# Editing a nanobody against a stress-response A/B barrel protein

A glutamate projects from a helix of the target, a stress-response A/B barrel domain-containing protein from Alphaproteobacteria, and hydrogen-bonds to the nanobody's CDR2 loop. Every structure and binding change described here is computed, not measured.

Target sequence: MTVQHIVMLEFNDGVDEDTRMTSLRAVEGLKDKIDGIERIESGKDFSGRAGEFTHAVIVTMRDREVLSAYGPHPAHKEVQGLLGPVVKTLWVIDFEPS

Starting nanobody: EVQLVESGGGLVQPGGSLRLSCAASGFTTPILFMAWYRQAPGKGRELVAGISLGGITLYADSVKGRFTISRDNAKNTLYLQMNSLRPEDTAVYYCAAIDENFEFGGDLAHWGQGTLVTVSS

Structure prediction before any mutation:
Amino acid sequence: MTVQHIVMLEFNDGVDEDTRMTSLRAVEGLKDKIDGIERIESGKDFSGRAGEFTHAVIVTMRDREVLSAYGPHPAHKEVQGLLGPVVKTLWVIDFEPS
Amino acid sequence: EVQLVESGGGLVQPGGSLRLSCAASGFTTPILFMAWYRQAPGKGRELVAGISLGGITLYADSVKGRFTISRDNAKNTLYLQMNSLRPEDTAVYYCAAIDENFEFGGDLAHWGQGTLVTVSS
Repeated sequence: MTVQHIVMLEFNDGVDEDTRMTSLRAVEGLKDKIDGIERIESGKDFSGRAGEFTHAVIVTMRDREVLSAYGPHPAHKEVQGLLGPVVKTLWVIDFEPS
Repeated sequence: EVQLVESGGGLVQPGGSLRLSCAASGFTTPILFMAWYRQAPGKGRELVAGISLGGITLYADSVKGRFTISRDNAKNTLYLQMNSLRPEDTAVYYCAAIDENFEFGGDLAHWGQGTLVTVSS
């Protein structure tokens, strides 16, 4: 059963577009560094209904074992360190498609 | 005990250069990200440049092309080469670091005491 790891985030005020894109590209790069990630997509909200959140990331993982390995993975920790200075708010939902 | 110690600040003329250093000690886990922030009088602290353990860099628009961040992972030392300095670069510059204990929603884990850079004729 695949796992959908959904992240909604808001960048800090004053974070320029190049920095935002560098950060998102680093997140997308995790697909090539962590086994079992099937897809990563990210994008800017255009609905106007996301409250404070400006962007979303969707990570599709093969199973819950991949999710368990994802959190402590050194590549994921590096990306967390990169996001720390530039992300104001971050919220996560994990689910298995029913 | 974790410590971050900045050095290299001083008085410099517009167009001049300075190199800041930050020595990190006491960390028990890898330092995932290191950064320079600055704070001018009456303003908030702002990110100037950052660098990840793997070498990914971030720069504020106001310093791109003039400042270069680097780190020596063997010495846990962070550098900022500042060229073509302008009066608006005048600020206290702070070193910051994030280790593996970092959690979103909190402040950066560790800060130095700062080093003053003054750019004036």

Numbering runs sequentially along each chain and follows no antibody scheme. That glutamate is the target's Glu78, held by the binder's Ser52 and Gly54. Further along the helix, target Leu82 lies against binder Phe33, Ile56 and Leu58, while CDR3 reaches from target Lys77 to Leu90. Each candidate is one edit to the current lead, initially the starting nanobody.

## D107Q

With D107Q in place, the binder is predicted to underperform the current lead. Neither side chain at this CDR3 position holds a contact with the target. Elsewhere, binder Tyr37 meets target Pro85, but Glu100 loses its packing and salt bridge with target Lys77, and Ser52 stops packing against target Glu78. The cost may therefore be indirect.

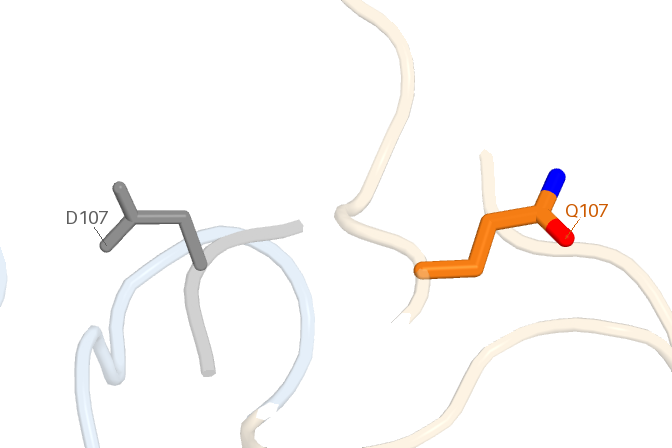
D107Q, with the old binder laid onto the new pose, the old side chain gray and the new orange; target residues, otherwise blue, are too distant to draw. Here and below, any dashes link polar atoms that lie close in one sampled model; the description keeps to bonds found in a majority of the models.

## F33N

For F33N, the prediction is much looser binding. The CDR1 phenylalanine covers target Gly81, Leu82 and Pro85, whereas the asparagine variant has no reliable placement. A short, polar amide is probably a poor cover for such a nonpolar patch.

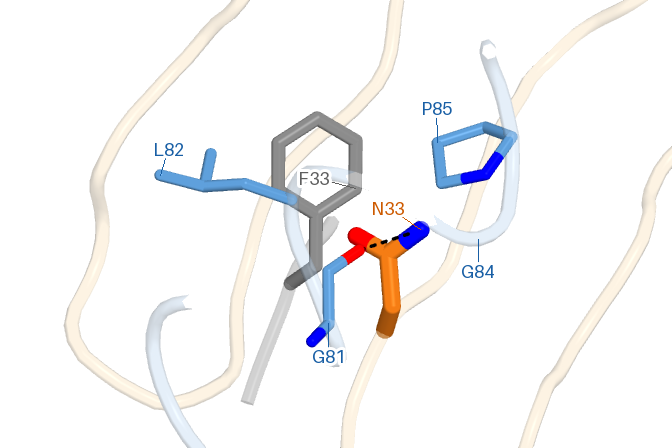
F33N beside target Gly81, Leu82, Gly84 and Pro85.

## L32D

Put simply, L32D makes the modelled binder stick far less tightly. Leu32 in CDR1 rests against target Lys77, and with aspartate the docking becomes uncertain. An acid near a lysine looks attractive, but the leucine may be using the lysine's hydrocarbon stem, which a carboxylate would serve poorly.

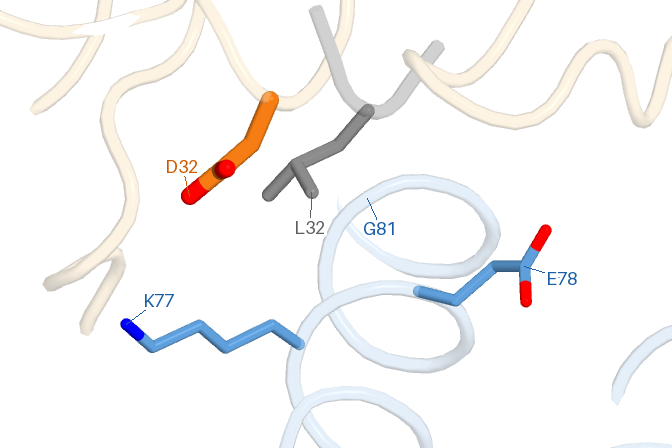
L32D beside target Lys77, Glu78 and Gly81.

## L53I

When L53I is introduced, predicted binding improves. Leucine at this CDR2 position only grazes target Glu78, while isoleucine packs against it. Branching closer to the backbone plausibly puts carbon where the glutamate can lean on it. The edit is carried forward.

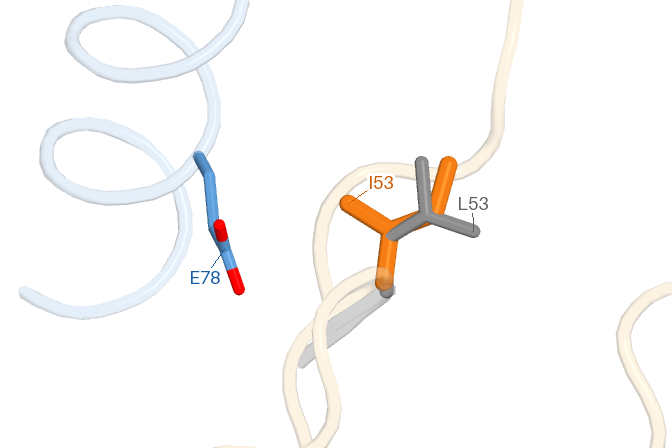
L53I beside target Glu78.

## L58Y

One would expect the L58Y variant to bind far more weakly than the current lead. Leu58 in CDR2 fits between helices, touching target Thr19, Thr22 and Leu82. Tyrosine yields no convincing complex, perhaps because its long, rigid ring overfills that space.

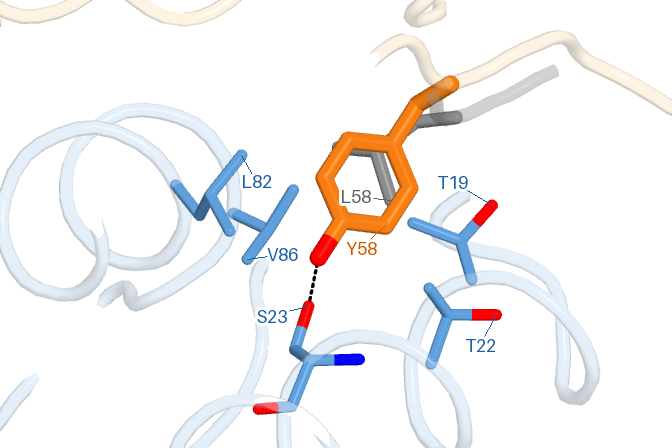
L58Y among target Thr19, Thr22, Ser23, Leu82 and Val86.

## I56N

With I56N, the binder falls far behind the current lead in predicted binding. Ile56 in CDR2 lies against target Leu82, and the asparagine variant cannot be placed with confidence. The likely cost is the loss of a hydrophobic partner for that leucine.

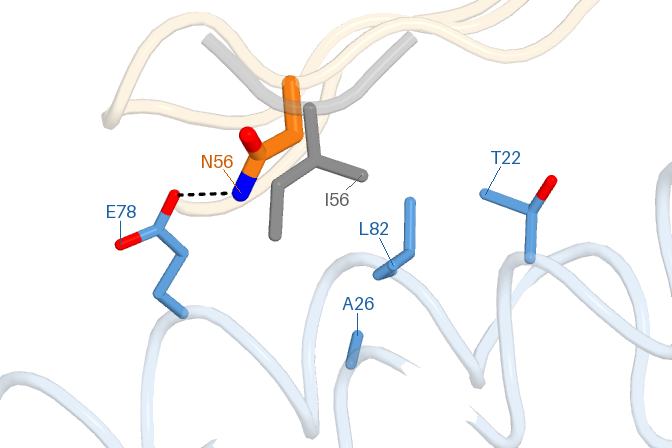
I56N near target Thr22, Ala26, Glu78 and Leu82.

## A109D

For A109D, the computed result is tighter binding. Neither alanine nor aspartate at this CDR3 position keeps a contact with the target, so the contacts do not explain the gain. The current lead now carries L53I and A109D.

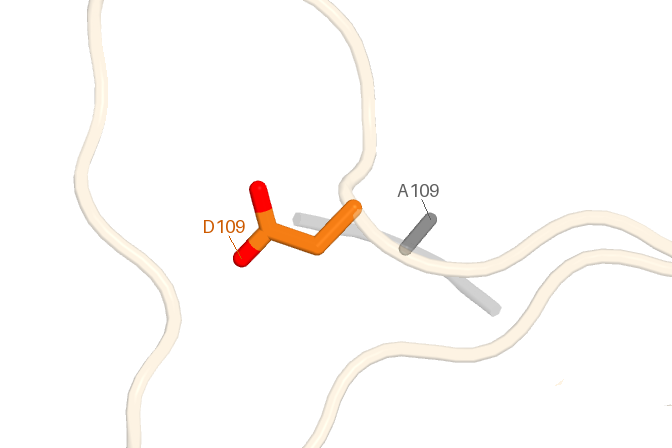
A109D, with no target residue near enough to draw.

## S52D

S52D makes the predicted grip much weaker. The CDR2 serine packs against target Glu78 and hydrogen-bonds to it, while aspartate only brushes Glu78 and Leu82. Replacing a hydroxyl donor with a negative charge probably repels the glutamate.

The changes spread along the interface. Binder Glu100 loses its salt bridge to target Lys77, and binder Asp61 loses its backbone hydrogen bond to target Asp16. Binder Lys64 picks up a salt bridge to Asp16 and Asp61 no longer sits near the like charge of target Asp18, but these evidently do not compensate.

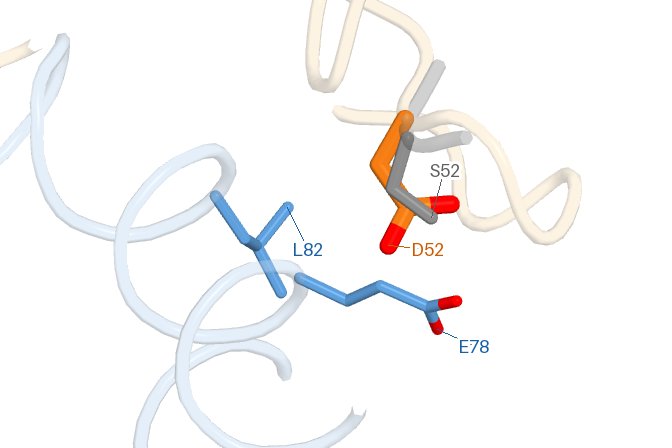
S52D beside target Glu78 and Leu82.

## G105D

When G105D enters the current lead, modelled binding weakens. The CDR3 glycine skims target Lys88, but aspartate forms no lasting contact, despite their opposite charges. Binder Tyr59 gains a backbone hydrogen bond to target Thr19, so the contacts explain little. The loop may need glycine's flexibility.

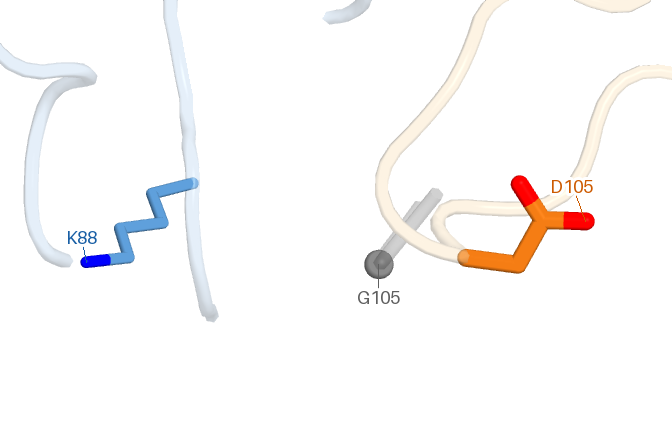
G105D near target Lys88.

## I53S

One would expect I53S to bind more weakly than the current lead. Isoleucine's packing against target Glu78 dwindles to a glancing touch. Serine seems too small to replace it, and its hydroxyl finds no hydrogen bond to the target in exchange.

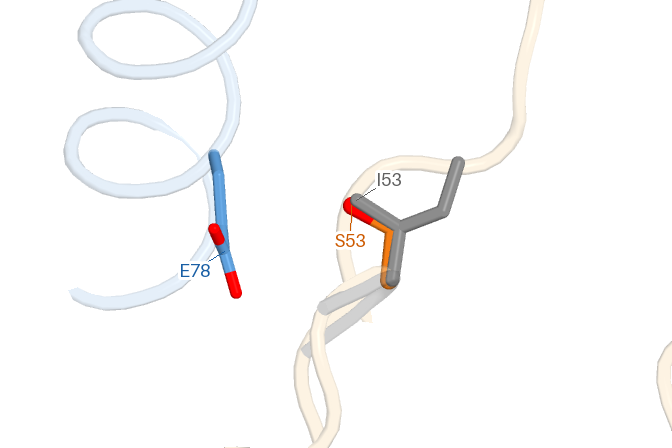
I53S beside target Glu78.

## I56N with A109D present

With I56N added to a current lead that now includes A109D, the binder is predicted to underperform by a wide margin. This time there is a pose to inspect: asparagine keeps isoleucine's contact with target Leu82 and adds a hydrogen bond to Glu78, while binder Ile98 loses its packing on target Gly81. The new bond presumably cannot repay the cost of stripping water from an amide and setting it against leucine.

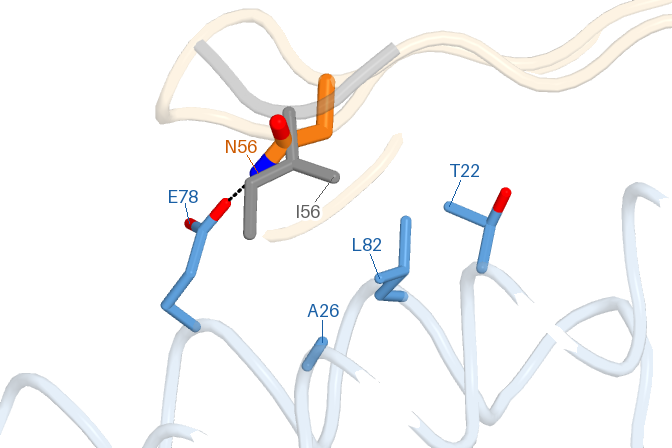
I56N near target Thr22, Ala26, Glu78 and Leu82.

## G54R

For G54R, far looser binding is predicted. Gly54 in CDR2 bonds to target Glu78 through its backbone, and the arginine variant finds no dependable pose. Although the charges are complementary, a side chain may crowd this close approach or distort the turn.

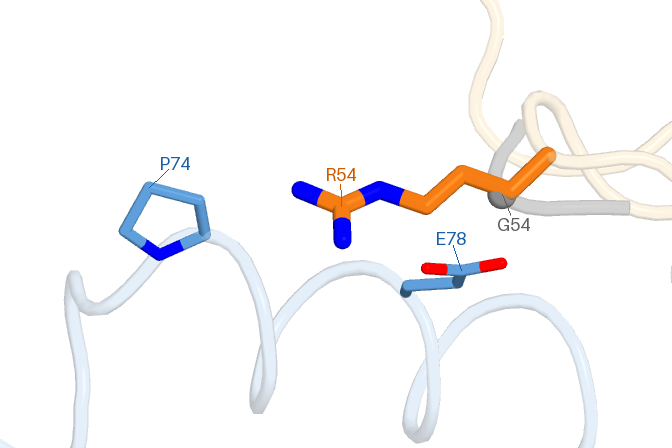
G54R near target Pro74 and Glu78.

## I56T

Put simply, I56T makes the modelled binder stick less tightly. Threonine still packs against target Leu82, and the penalty is smaller than asparagine's. It keeps isoleucine's branched shape with less hydrocarbon, which may explain the intermediate result.

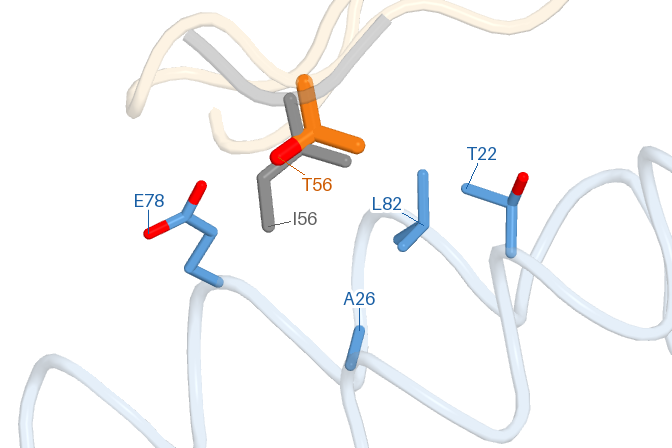
I56T near target Thr22, Ala26, Glu78 and Leu82.

## G54K

When G54K is introduced, computed binding drops sharply. Where glycine offers its backbone to target Glu78, lysine leaves the complex ill defined. As with arginine, the backbone fit appears to matter more than an opposite charge.

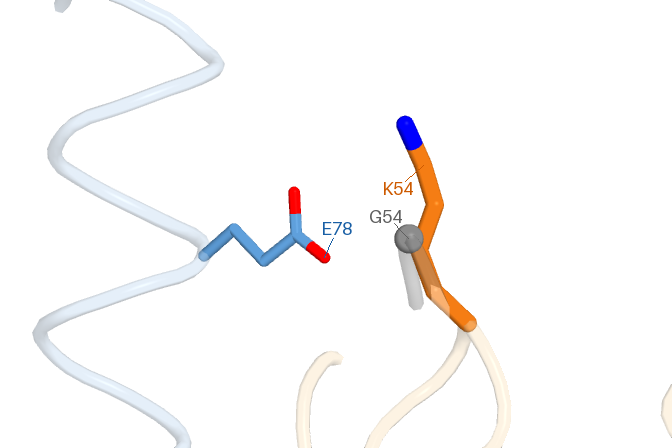
G54K beside target Glu78.

## I56K

One would expect the I56K variant to bind much more weakly than the current lead. Isoleucine's contact with target Leu82 gives way to no trustworthy arrangement at all. A long, charged side chain probably suits this spot poorly, consistent with the losses from asparagine and threonine.

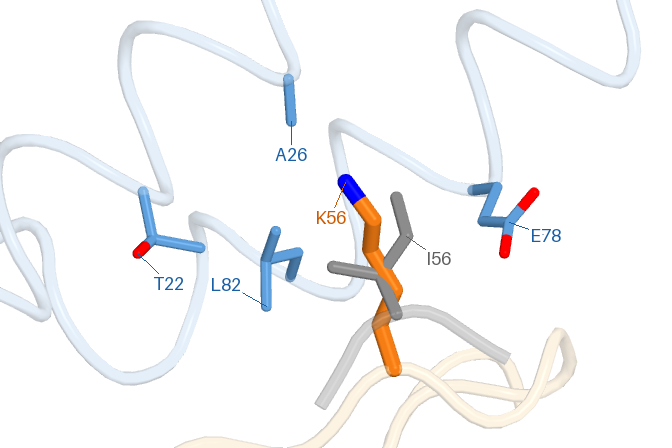
I56K near target Thr22, Ala26, Glu78 and Leu82.

## I53H

With I53H in place, predicted binding falls well below the current lead's. Histidine makes only marginal contact with target Glu78, where isoleucine packs. Bulk alone is apparently insufficient, and a flat, polar ring may have the wrong shape.

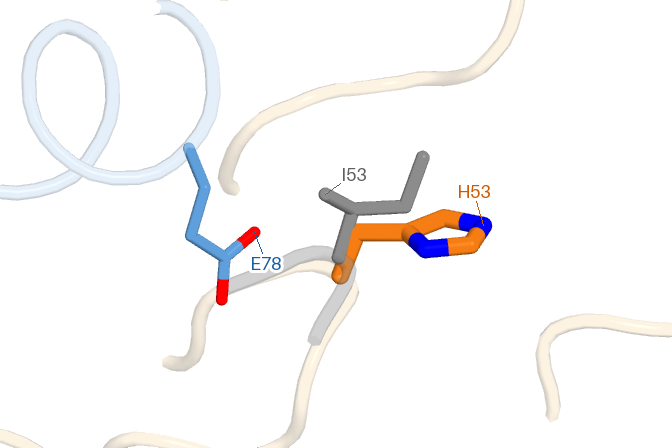
I53H beside target Glu78.

## I53L

For I53L, which restores the starting residue, the prediction is looser binding. Packing against target Glu78 fades to a light touch again. Because the two residues are isomers, the comparison points to shape more than size or hydrophobicity, and Ile53 stays.

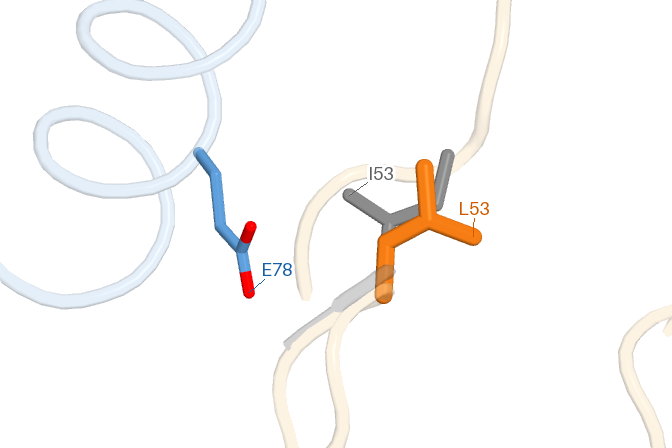
I53L beside target Glu78.

## F33M

F33M makes the modelled binder stick more tightly. Methionine covers target Gly81, Leu82 and Pro85 just as phenylalanine does. Around it, the binder's framework Leu47 gains packing on target Pro85 and Tyr59 gains a backbone hydrogen bond to target Thr19, while Phe104 loses contact with target Gly84.

A flexible, nonpolar chain may let the surfaces settle together while preserving the hydrophobic cover that asparagine lacks. F33M joins the current lead.

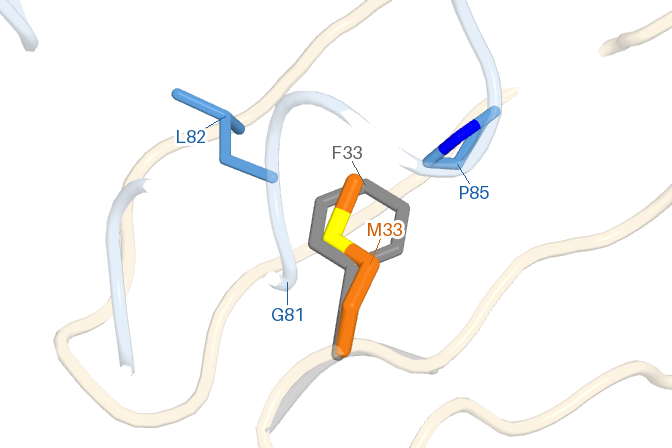
F33M beside target Gly81, Leu82 and Pro85.

## S52R

When S52R is introduced, predicted binding is greatly weakened. Serine hydrogen-bonds to target Glu78 at close range, whereas arginine gives no credible docking. Since both an acid and a base fare badly here, the position probably needs a small hydrogen-bond donor.

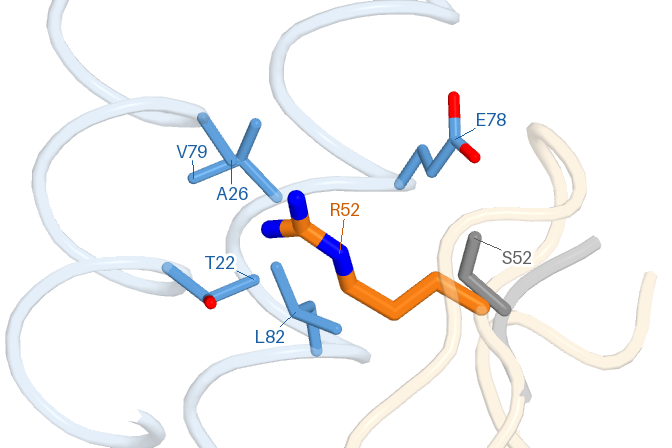
S52R laid onto the earlier design's pose, near target Thr22, Ala26, Glu78, Val79 and Leu82.

## The design with F33M, L53I and A109D

The best design overall carries F33M, L53I and A109D. It is predicted to bind far better than the starting nanobody, and its interface is modelled with confidence.

Final sequence: EVQLVESGGGLVQPGGSLRLSCAASGFTTPILMMAWYRQAPGKGRELVAGISIGGITLYADSVKGRFTISRDNAKNTLYLQMNSLRPEDTAVYYCAAIDENFEFGGDLDHWGQGTLVTVSS

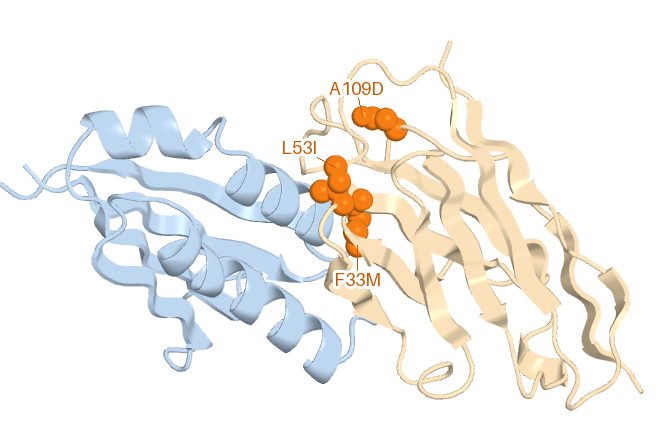
The whole final complex, with the target pale blue, the binder pale orange and the side chains changed by F33M, L53I and A109D as orange spheres.

## What this target wants from a binder

At target Glu78, the predictions favor a close, uncharged fit from CDR2: Ser52 for its small hydroxyl, Gly54 for its accessible backbone and Ile53 for its branched packing surface. Around target Leu82 and Pro85 they favor nonpolar side chains of moderate size, namely the binder's Met33, Ile56 and Leu58, with support from Leu47.

Target Lys77 is met by binder Leu32 and by a salt bridge from Glu100. The binder's Ile98, Phe102 and Phe104 cover the end of the helix and the stretch beyond it, though no candidate tests them. Nearby in CDR3, the predictions prefer Gly105, Asp107 and Asp109, for reasons that direct contacts leave unclear.

The edits to avoid are those that put polar groups on the hydrophobic patch, charged or bulky side chains at binder positions 52 and 54, or the rings tried at 53 and 58. Above all, placing an opposite charge near a target residue, or adding a hydrogen bond, does not improve predicted binding here when it displaces a residue that already fits.